Biochemist: What kind of surface does this nanobody cover on its target, a SPOR domain-containing protein from unclassified Caudoviricetes? Here are the sequences, numbered sequentially along each chain, without antibody numbering.

Target: MSAKAKATMSRREELRIRERAVCMVYLDTEDVASRSAVERKFIRRQAKRHYKLDHARQHPFVVEFRTDAWDDQYWMMSTKSFRSERSADRAAEKLRKVGLSAVVIDNPLYVG

Starting nanobody: EVQLVESGGGLVQAGGSLRLSCVASGIDIEDDLLAWYRQPPGNERDWVATIVGDATIYADSVKGRFTVSRDNAKNTLYLQMNSLEPEDTATYYCWDFLEDIWGQGTLVTVSS

Predicted structure:
């Protein structure tokens, strides 16, 4: 998002862009409206959280994770990003210790 | 300024029940990944249960006896502990993955 576009775009419009990005990252589609009520709620919360923490995602790695209770297609992405793959691996291990599957991926929101 | 505060611990006889609470501030816990851990006296912290979205996951040692839930209106995570045994004696902590923060803990003592 350019500084010029940021200056003229409403908060609502910025959040919708983040919602589509969250949906694409976690659910492999930009179609937010077709998601379940639970999925749409998750998307909106993540978008709001990401709006506040946007520049905190300054680093190239994140962790994706899922539980067996979800469809195999659905993964959540960490809001915390990591400068190195090694530190991301340590975070993924924390998630595995609480009963989840976890993998390190390139941060699709990295702007660096 | 993100905080987790546990409460509800105390002394209970074996076979009894307790409900622990973890009140979150500075974050919205709806659909967030949260976990309960416990640290028995003189031992390491052990994972107890995880809640993420609508899914719950339990350590084998507590499955069937403990139930994790959340009340989004109160921004509170709960752990209902039934059929308590002396080996459940521990300080119980809640943990938030996104912020990687812990509460200060609440002590549960189960007497035989």
């Amino acid at each position: 998002m350019s500084a010029k576009a940021k200056a003229t775009m409403s908060r609502r419009e910025e959040l919708r862009i983040r919602e589509r990005a969250v949906c694409m990252v976690y659910l492999d589609t930009e179609d937010v409206a077709s998601r379940s009520a639970v999925e749409r709620k998750f998307i909106r919360r993540q978008a709001k959280r990401h709006y506040k923490l946007d520049h905190a995602r300054q680093h190239p790695f994140v962790v994706e994770f899922r539980t067996d209770a979800w469809d195999d297609q659905y993964w959540m992405m960490s809001t915390k990003s990591f400068r190195s793959e090694r530190s991301a691996d340590r975070a993924a291990e924390k998630l595995r210790k609480v009963g989840l599957s976890a993998v390190v991926i390139d941060n699709p929101l990295y702007v660096g | 300024e993100v905080q987790l505060v546990e409460s509800g611990g105390g002394l209970v006889q074996a076979g009894g029940s307790l409900r622990l609470s973890c009140v979150a501030s500075g974050i919205d816990i709806e659909d967030d990944l949260l976990a309960w851990y416990r640290q028995p006296p003189g031992n390491e912290r052990d994972w107890v249960a995880t809640i993420v979205g609508d899914a719950t996951i339990y350590a084998d040692s507590v499955k069937g006896r403990f139930t994790v839930s959340r009340d989004n209106a109160k921004n509170t995570l709960y752990l209902q502990m039934n059929s308590l045994e002396p080996e459940d004696t521990a300080t119980y902590y809640c943990w938030d993955f996104l912020e990687d923060i812990w509460g200060q803990g609440t002590l549960v003592t189960v007497s035989s």

Structural biologist: It covers a hydrophobic patch, including target F65, W70, L95, V98 and L100, bordered by basic residues. Binder L33, Y37, W47, I57 and F97 lie against the patch, while E30, D32 and D100 form salt bridges at its rim. Every structure and change in binding here is a prediction, not a measurement.

Biochemist: The first step is E99->D, in CDR3. What happens?

Structural biologist: It is predicted to be harmless. E99 has no steady partner, whereas the shorter aspartate pairs with target R11. Binder D32 loses its salt bridge to target R49, perhaps offsetting that. The starting design remains the reference, our best so far.

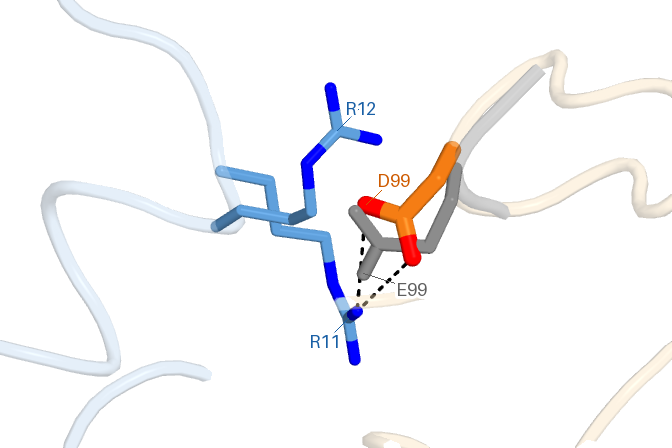
E99->D near target R11 and R12, with the old side chain gray, the new one orange and target residues blue. Throughout, dashed lines are the polar contacts of just the one model drawn; a bond that most other predictions lack is treated as absent in the text.

Biochemist: And F97->Y, also in CDR3?

Structural biologist: It comes out level in the prediction. Phenylalanine touches target S78 and L95; tyrosine keeps only L95, and the pose shifts. The added hydroxyl brings no evident benefit, so F97 stays.

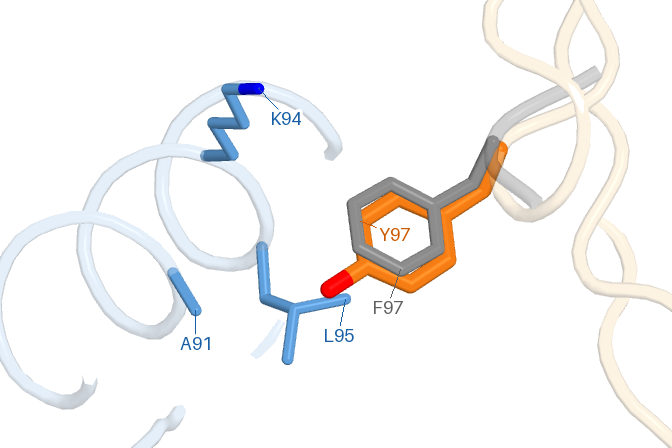
F97->Y with target A91, K94 and L95.

Biochemist: What about D28->N in CDR1, with V52->P and D54->H in CDR2?

Structural biologist: The calculation disfavors them. Originally D28 grazes target R49, V52 meets target W70, and D54 meets target V38. The variant cannot be placed reliably. Removing acids near a basic surface or constraining the loop with proline might be responsible, but these effects are inseparable here.

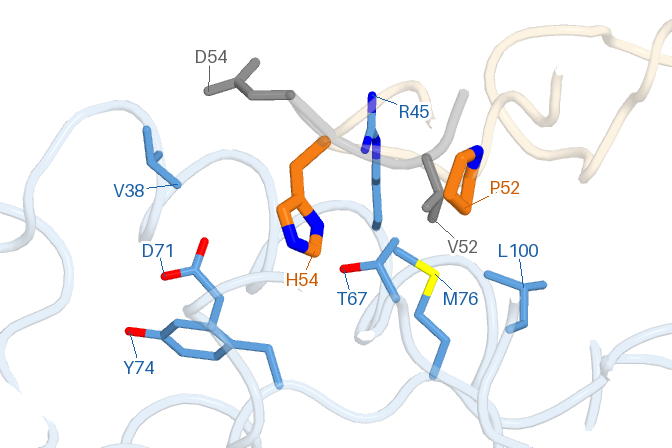
V52->P and D54->H amid target V38, R45, D71 and M76.

Biochemist: How does T50->W fare in CDR2?

Structural biologist: It is predicted to impair binding. T50 hydrogen-bonds to the backbone of target V98, and with tryptophan no dependable pose emerges. The large ring probably fits poorly where a small polar group sits.

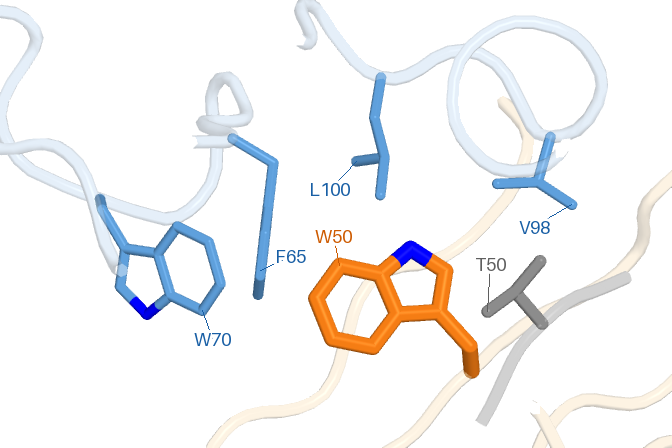
T50->W among target F65, W70, V98 and L100.

Biochemist: Suppose we take E99->P?

Structural biologist: The calculation is indifferent. Neither glutamate nor proline holds a steady contact, which may explain the tolerance. The reference is unchanged.

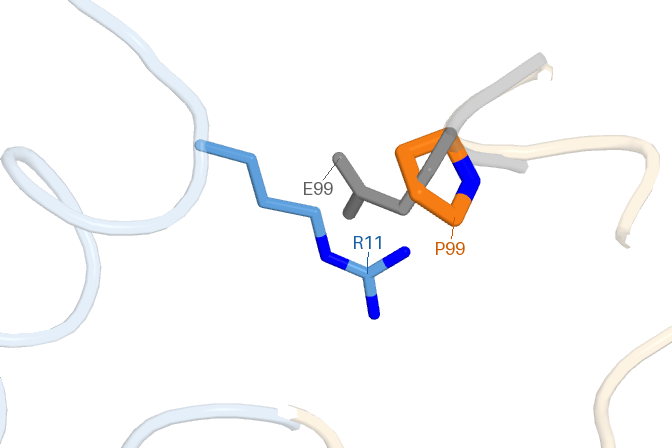
E99->P beside target R11.

Biochemist: Next, T50->S, A55->F and I57->K, all in CDR2?

Structural biologist: They come out behind in the prediction, with no trustworthy pose. Before, T50 bonds to target V98, A55 brushes the target loop around W70, and I57 rests against target G99 and L100. Serine retains a hydroxyl, so the bulkier ring or a charge on the hydrophobic patch could be at fault; none is isolated.

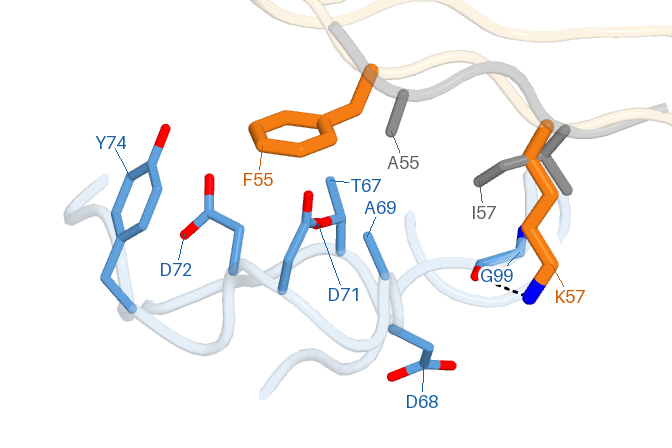
I57->K and A55->F near target T67, A69, D71 and G99.

Biochemist: What does V52->Y do?

Structural biologist: It is predicted to be neutral. Valine touches target W70; tyrosine instead reaches target F65, M76 and R49, hydrogen-bonding to that arginine. Binder D32 and L98 lose their hold on R49, so this looks like an exchange of contacts. Valine stays.

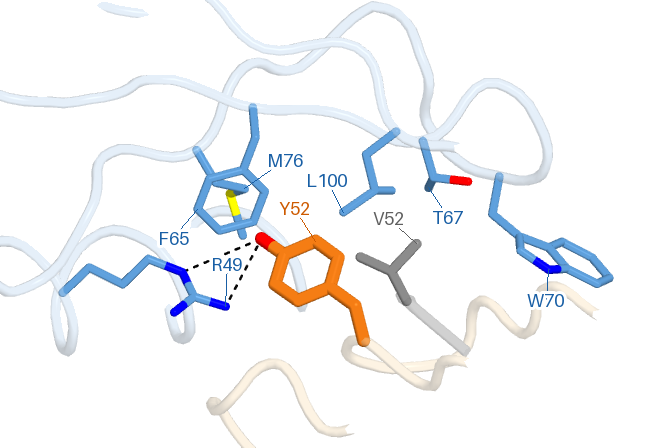
V52->Y with target R49, F65, W70 and M76.

Biochemist: And W95->F, F97->M and L98->R together in CDR3?

Structural biologist: That set is predicted to be harmful. In the reference, W95 skims target V98, F97 meets target S78 and L95, and L98 lies against target R49 and T79. The variant's placement is uncertain. Arginine beside arginine could repel, though reduced aromatic surface might matter too.

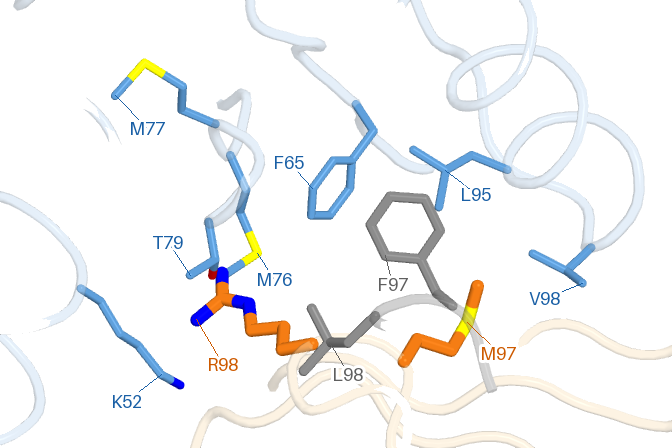
L98->R and F97->M near target K52, F65, T79 and L95.

Biochemist: What about V52->M?

Structural biologist: The calculation disfavors it. Valine's contact with target W70 gives way to no reliable arrangement. Since tyrosine is tolerated, size alone cannot be the reason, and the contacts leave this unexplained.

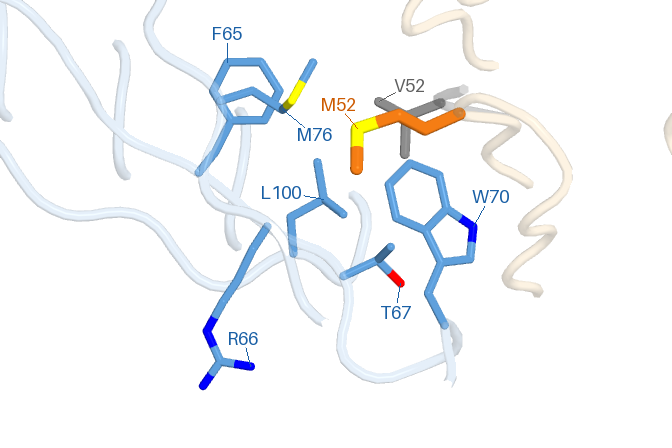
V52->M among target F65, T67, W70 and M76.

Biochemist: Does D54->I change anything?

Structural biologist: It is predicted to make little difference. Aspartate touches target V38, while isoleucine only grazes V38 and R45. A greasier side chain apparently finds little to bury here, and it is not kept.

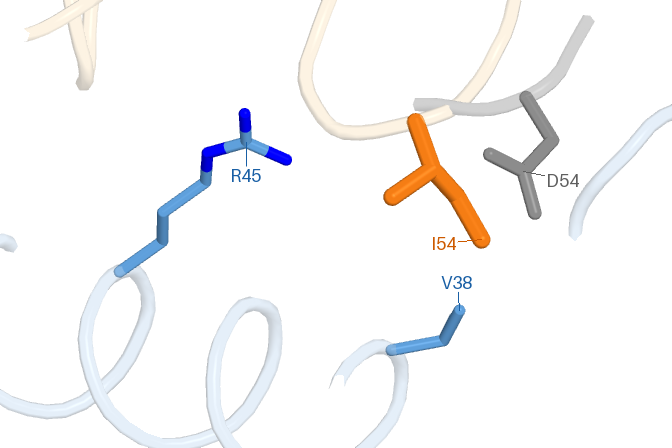
D54->I beside target V38 and R45.

Biochemist: How about L98->E in CDR3?

Structural biologist: It is predicted to improve binding, and it becomes the reference. Leucine lies against target R49 and T79; glutamate hydrogen-bonds to T79. The pose shifts, with binder D32 trading target R49 for K48, and binder D28 also bonding to K48. An acid plausibly suits these basic surroundings, though the rearrangement may contribute.

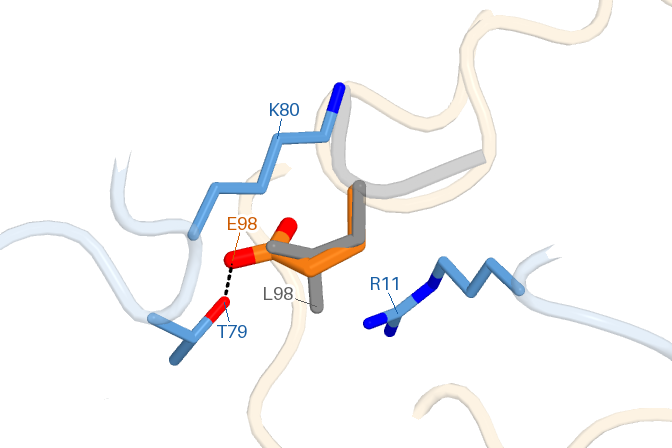
L98->E with target R11, T79 and K80.

Biochemist: From there, what do G26->E in CDR1, T50->L in CDR2 and E99->S in CDR3 give?

Structural biologist: They come out behind in the prediction. G26's backbone bond to target R16 disappears, as does the salt bridge E99 now makes with target R11. Leucine touches target V98 and L100 but cannot supply threonine's hydrogen bond. Any of these polar losses could contribute.

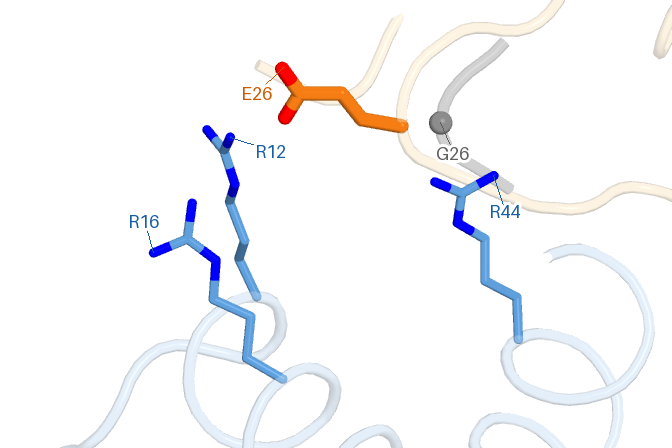
G26->E near target R12, R16 and R44.

Biochemist: And A35->S in CDR1, with F97->L and E98->K in CDR3?

Structural biologist: The calculation strongly disfavors them, yielding no credible pose. In the reference, A35 brushes target V98, F97 meets target A91 and L95 and bonds through its backbone to K80, and E98 bonds to target T79. Charge reversal is a plausible culprit, but the lost ring and added hydroxyl cannot be excluded.

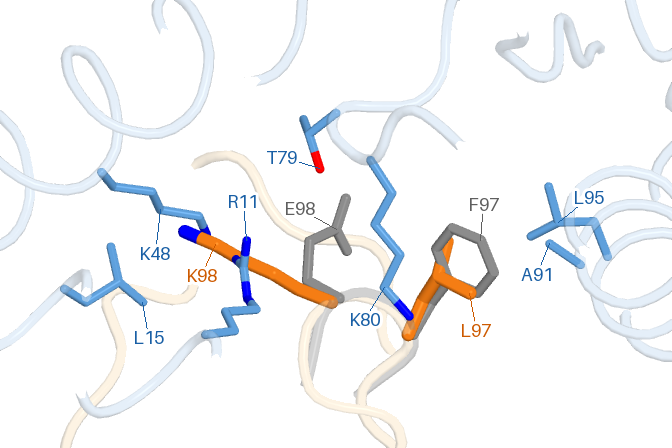
F97->L and E98->K overlaid on the reference pose, near target T79, K80, A91 and L95.

Biochemist: What does F97->Y do with E98 present?

Structural biologist: This time it comes out ahead in the prediction and joins the reference. Tyrosine keeps the backbone bond to target K80 and the contact with L95, while trading A91 for packing against K80. That hardly explains the gain, but the same mutation evidently fares differently in another background.

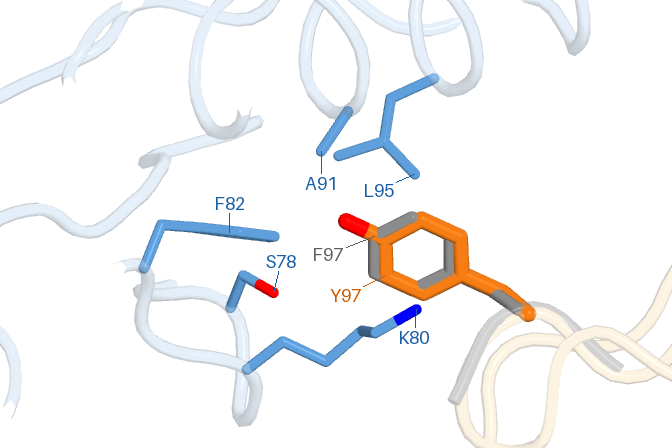
F97->Y with target S78, K80, A91 and L95.

Biochemist: Then G53->Y and A55->G in CDR2, with Y97->W in CDR3?

Structural biologist: They are predicted to improve binding greatly, and all are carried forward. G53 has no steady contact, whereas tyrosine lies against target R45, W70 and M76 and hydrogen-bonds to R49. Glycine at 55 loosens alanine's contact with target W70. Tryptophan gives up target K80 but spans V63, F65, S78, A91 and L95, bonding to A91's backbone. The pose shifts, and binder D31 gains salt bridges to target K48 and K52. Fuller aromatic coverage probably helps, but no single mutation can take the credit.

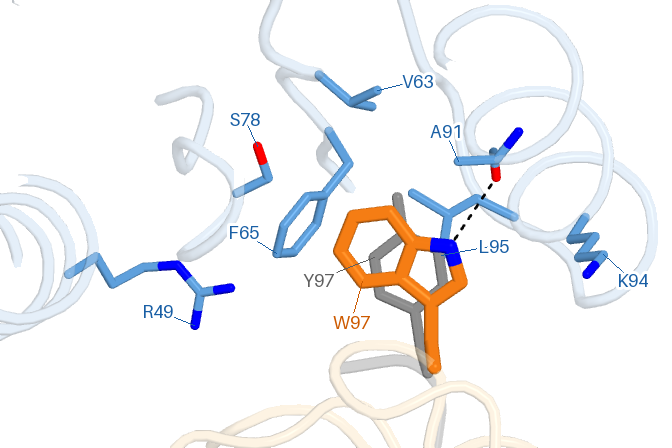
Y97->W with target V63, F65, S78, A91 and L95.

Biochemist: What about D31->S in CDR1?

Structural biologist: It is predicted to be harmless, without gain. Serine loses the salt bridges to target K48 and K52, but keeps the backbone bond to R49 and hydrogen-bonds to K52. Binder D28 now pairs with K52, possibly compensating. D31 stays.

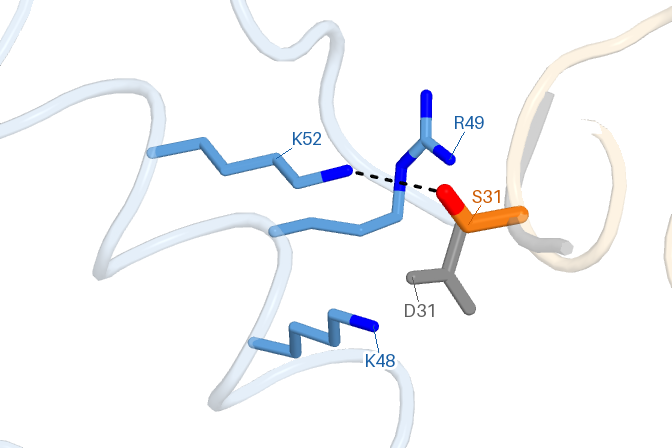
D31->S with target K48, R49 and K52.

Biochemist: Which design is best overall?

Structural biologist: The one carrying G53->Y, A55->G, F97->W and L98->E. It comes out far ahead of the start in the prediction, with a confidently modelled interface.

Final nanobody: EVQLVESGGGLVQAGGSLRLSCVASGIDIEDDLLAWYRQPPGNERDWVATIVYDGTIYADSVKGRFTVSRDNAKNTLYLQMNSLEPEDTATYYCWDWEEDIWGQGTLVTVSS

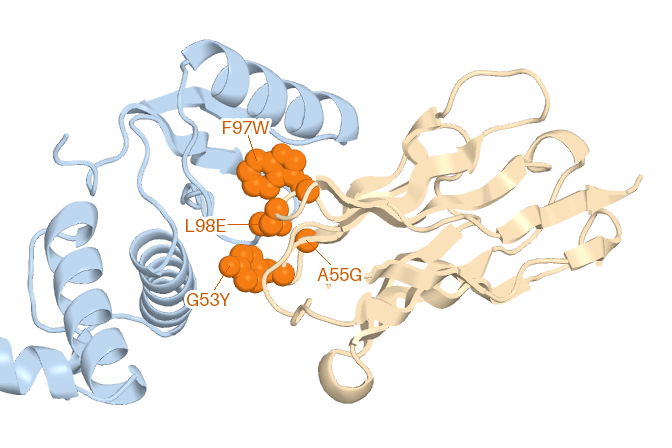
The final complex, target pale blue and binder pale orange, with side chains that differ from the start as orange spheres.

Biochemist: So what does this target want from a binder?

Structural biologist: The predictions favor a hydrophobic center with an acidic rim. Binder L33, Y37, W47, V52, I57 and W95 cover the patch, and T50 bonds to target V98's backbone. Large aromatics at 53 and 97, favored together with G55, reach target W70 and the surface between F65 and L95. Around them, binder E30 and D31 pair with target K48, D54 with K41 and R45, E98 with R49, E99 with K80, and D100 with K94. Positions 31, 54 and 99 each tolerate an uncharged replacement in the backgrounds tried.

The calculations argue against tryptophan at 50 and methionine at 52. They also caution against positive charges at 57 or 98 and nonaromatic residues at 97, although those appear only in combined mutations.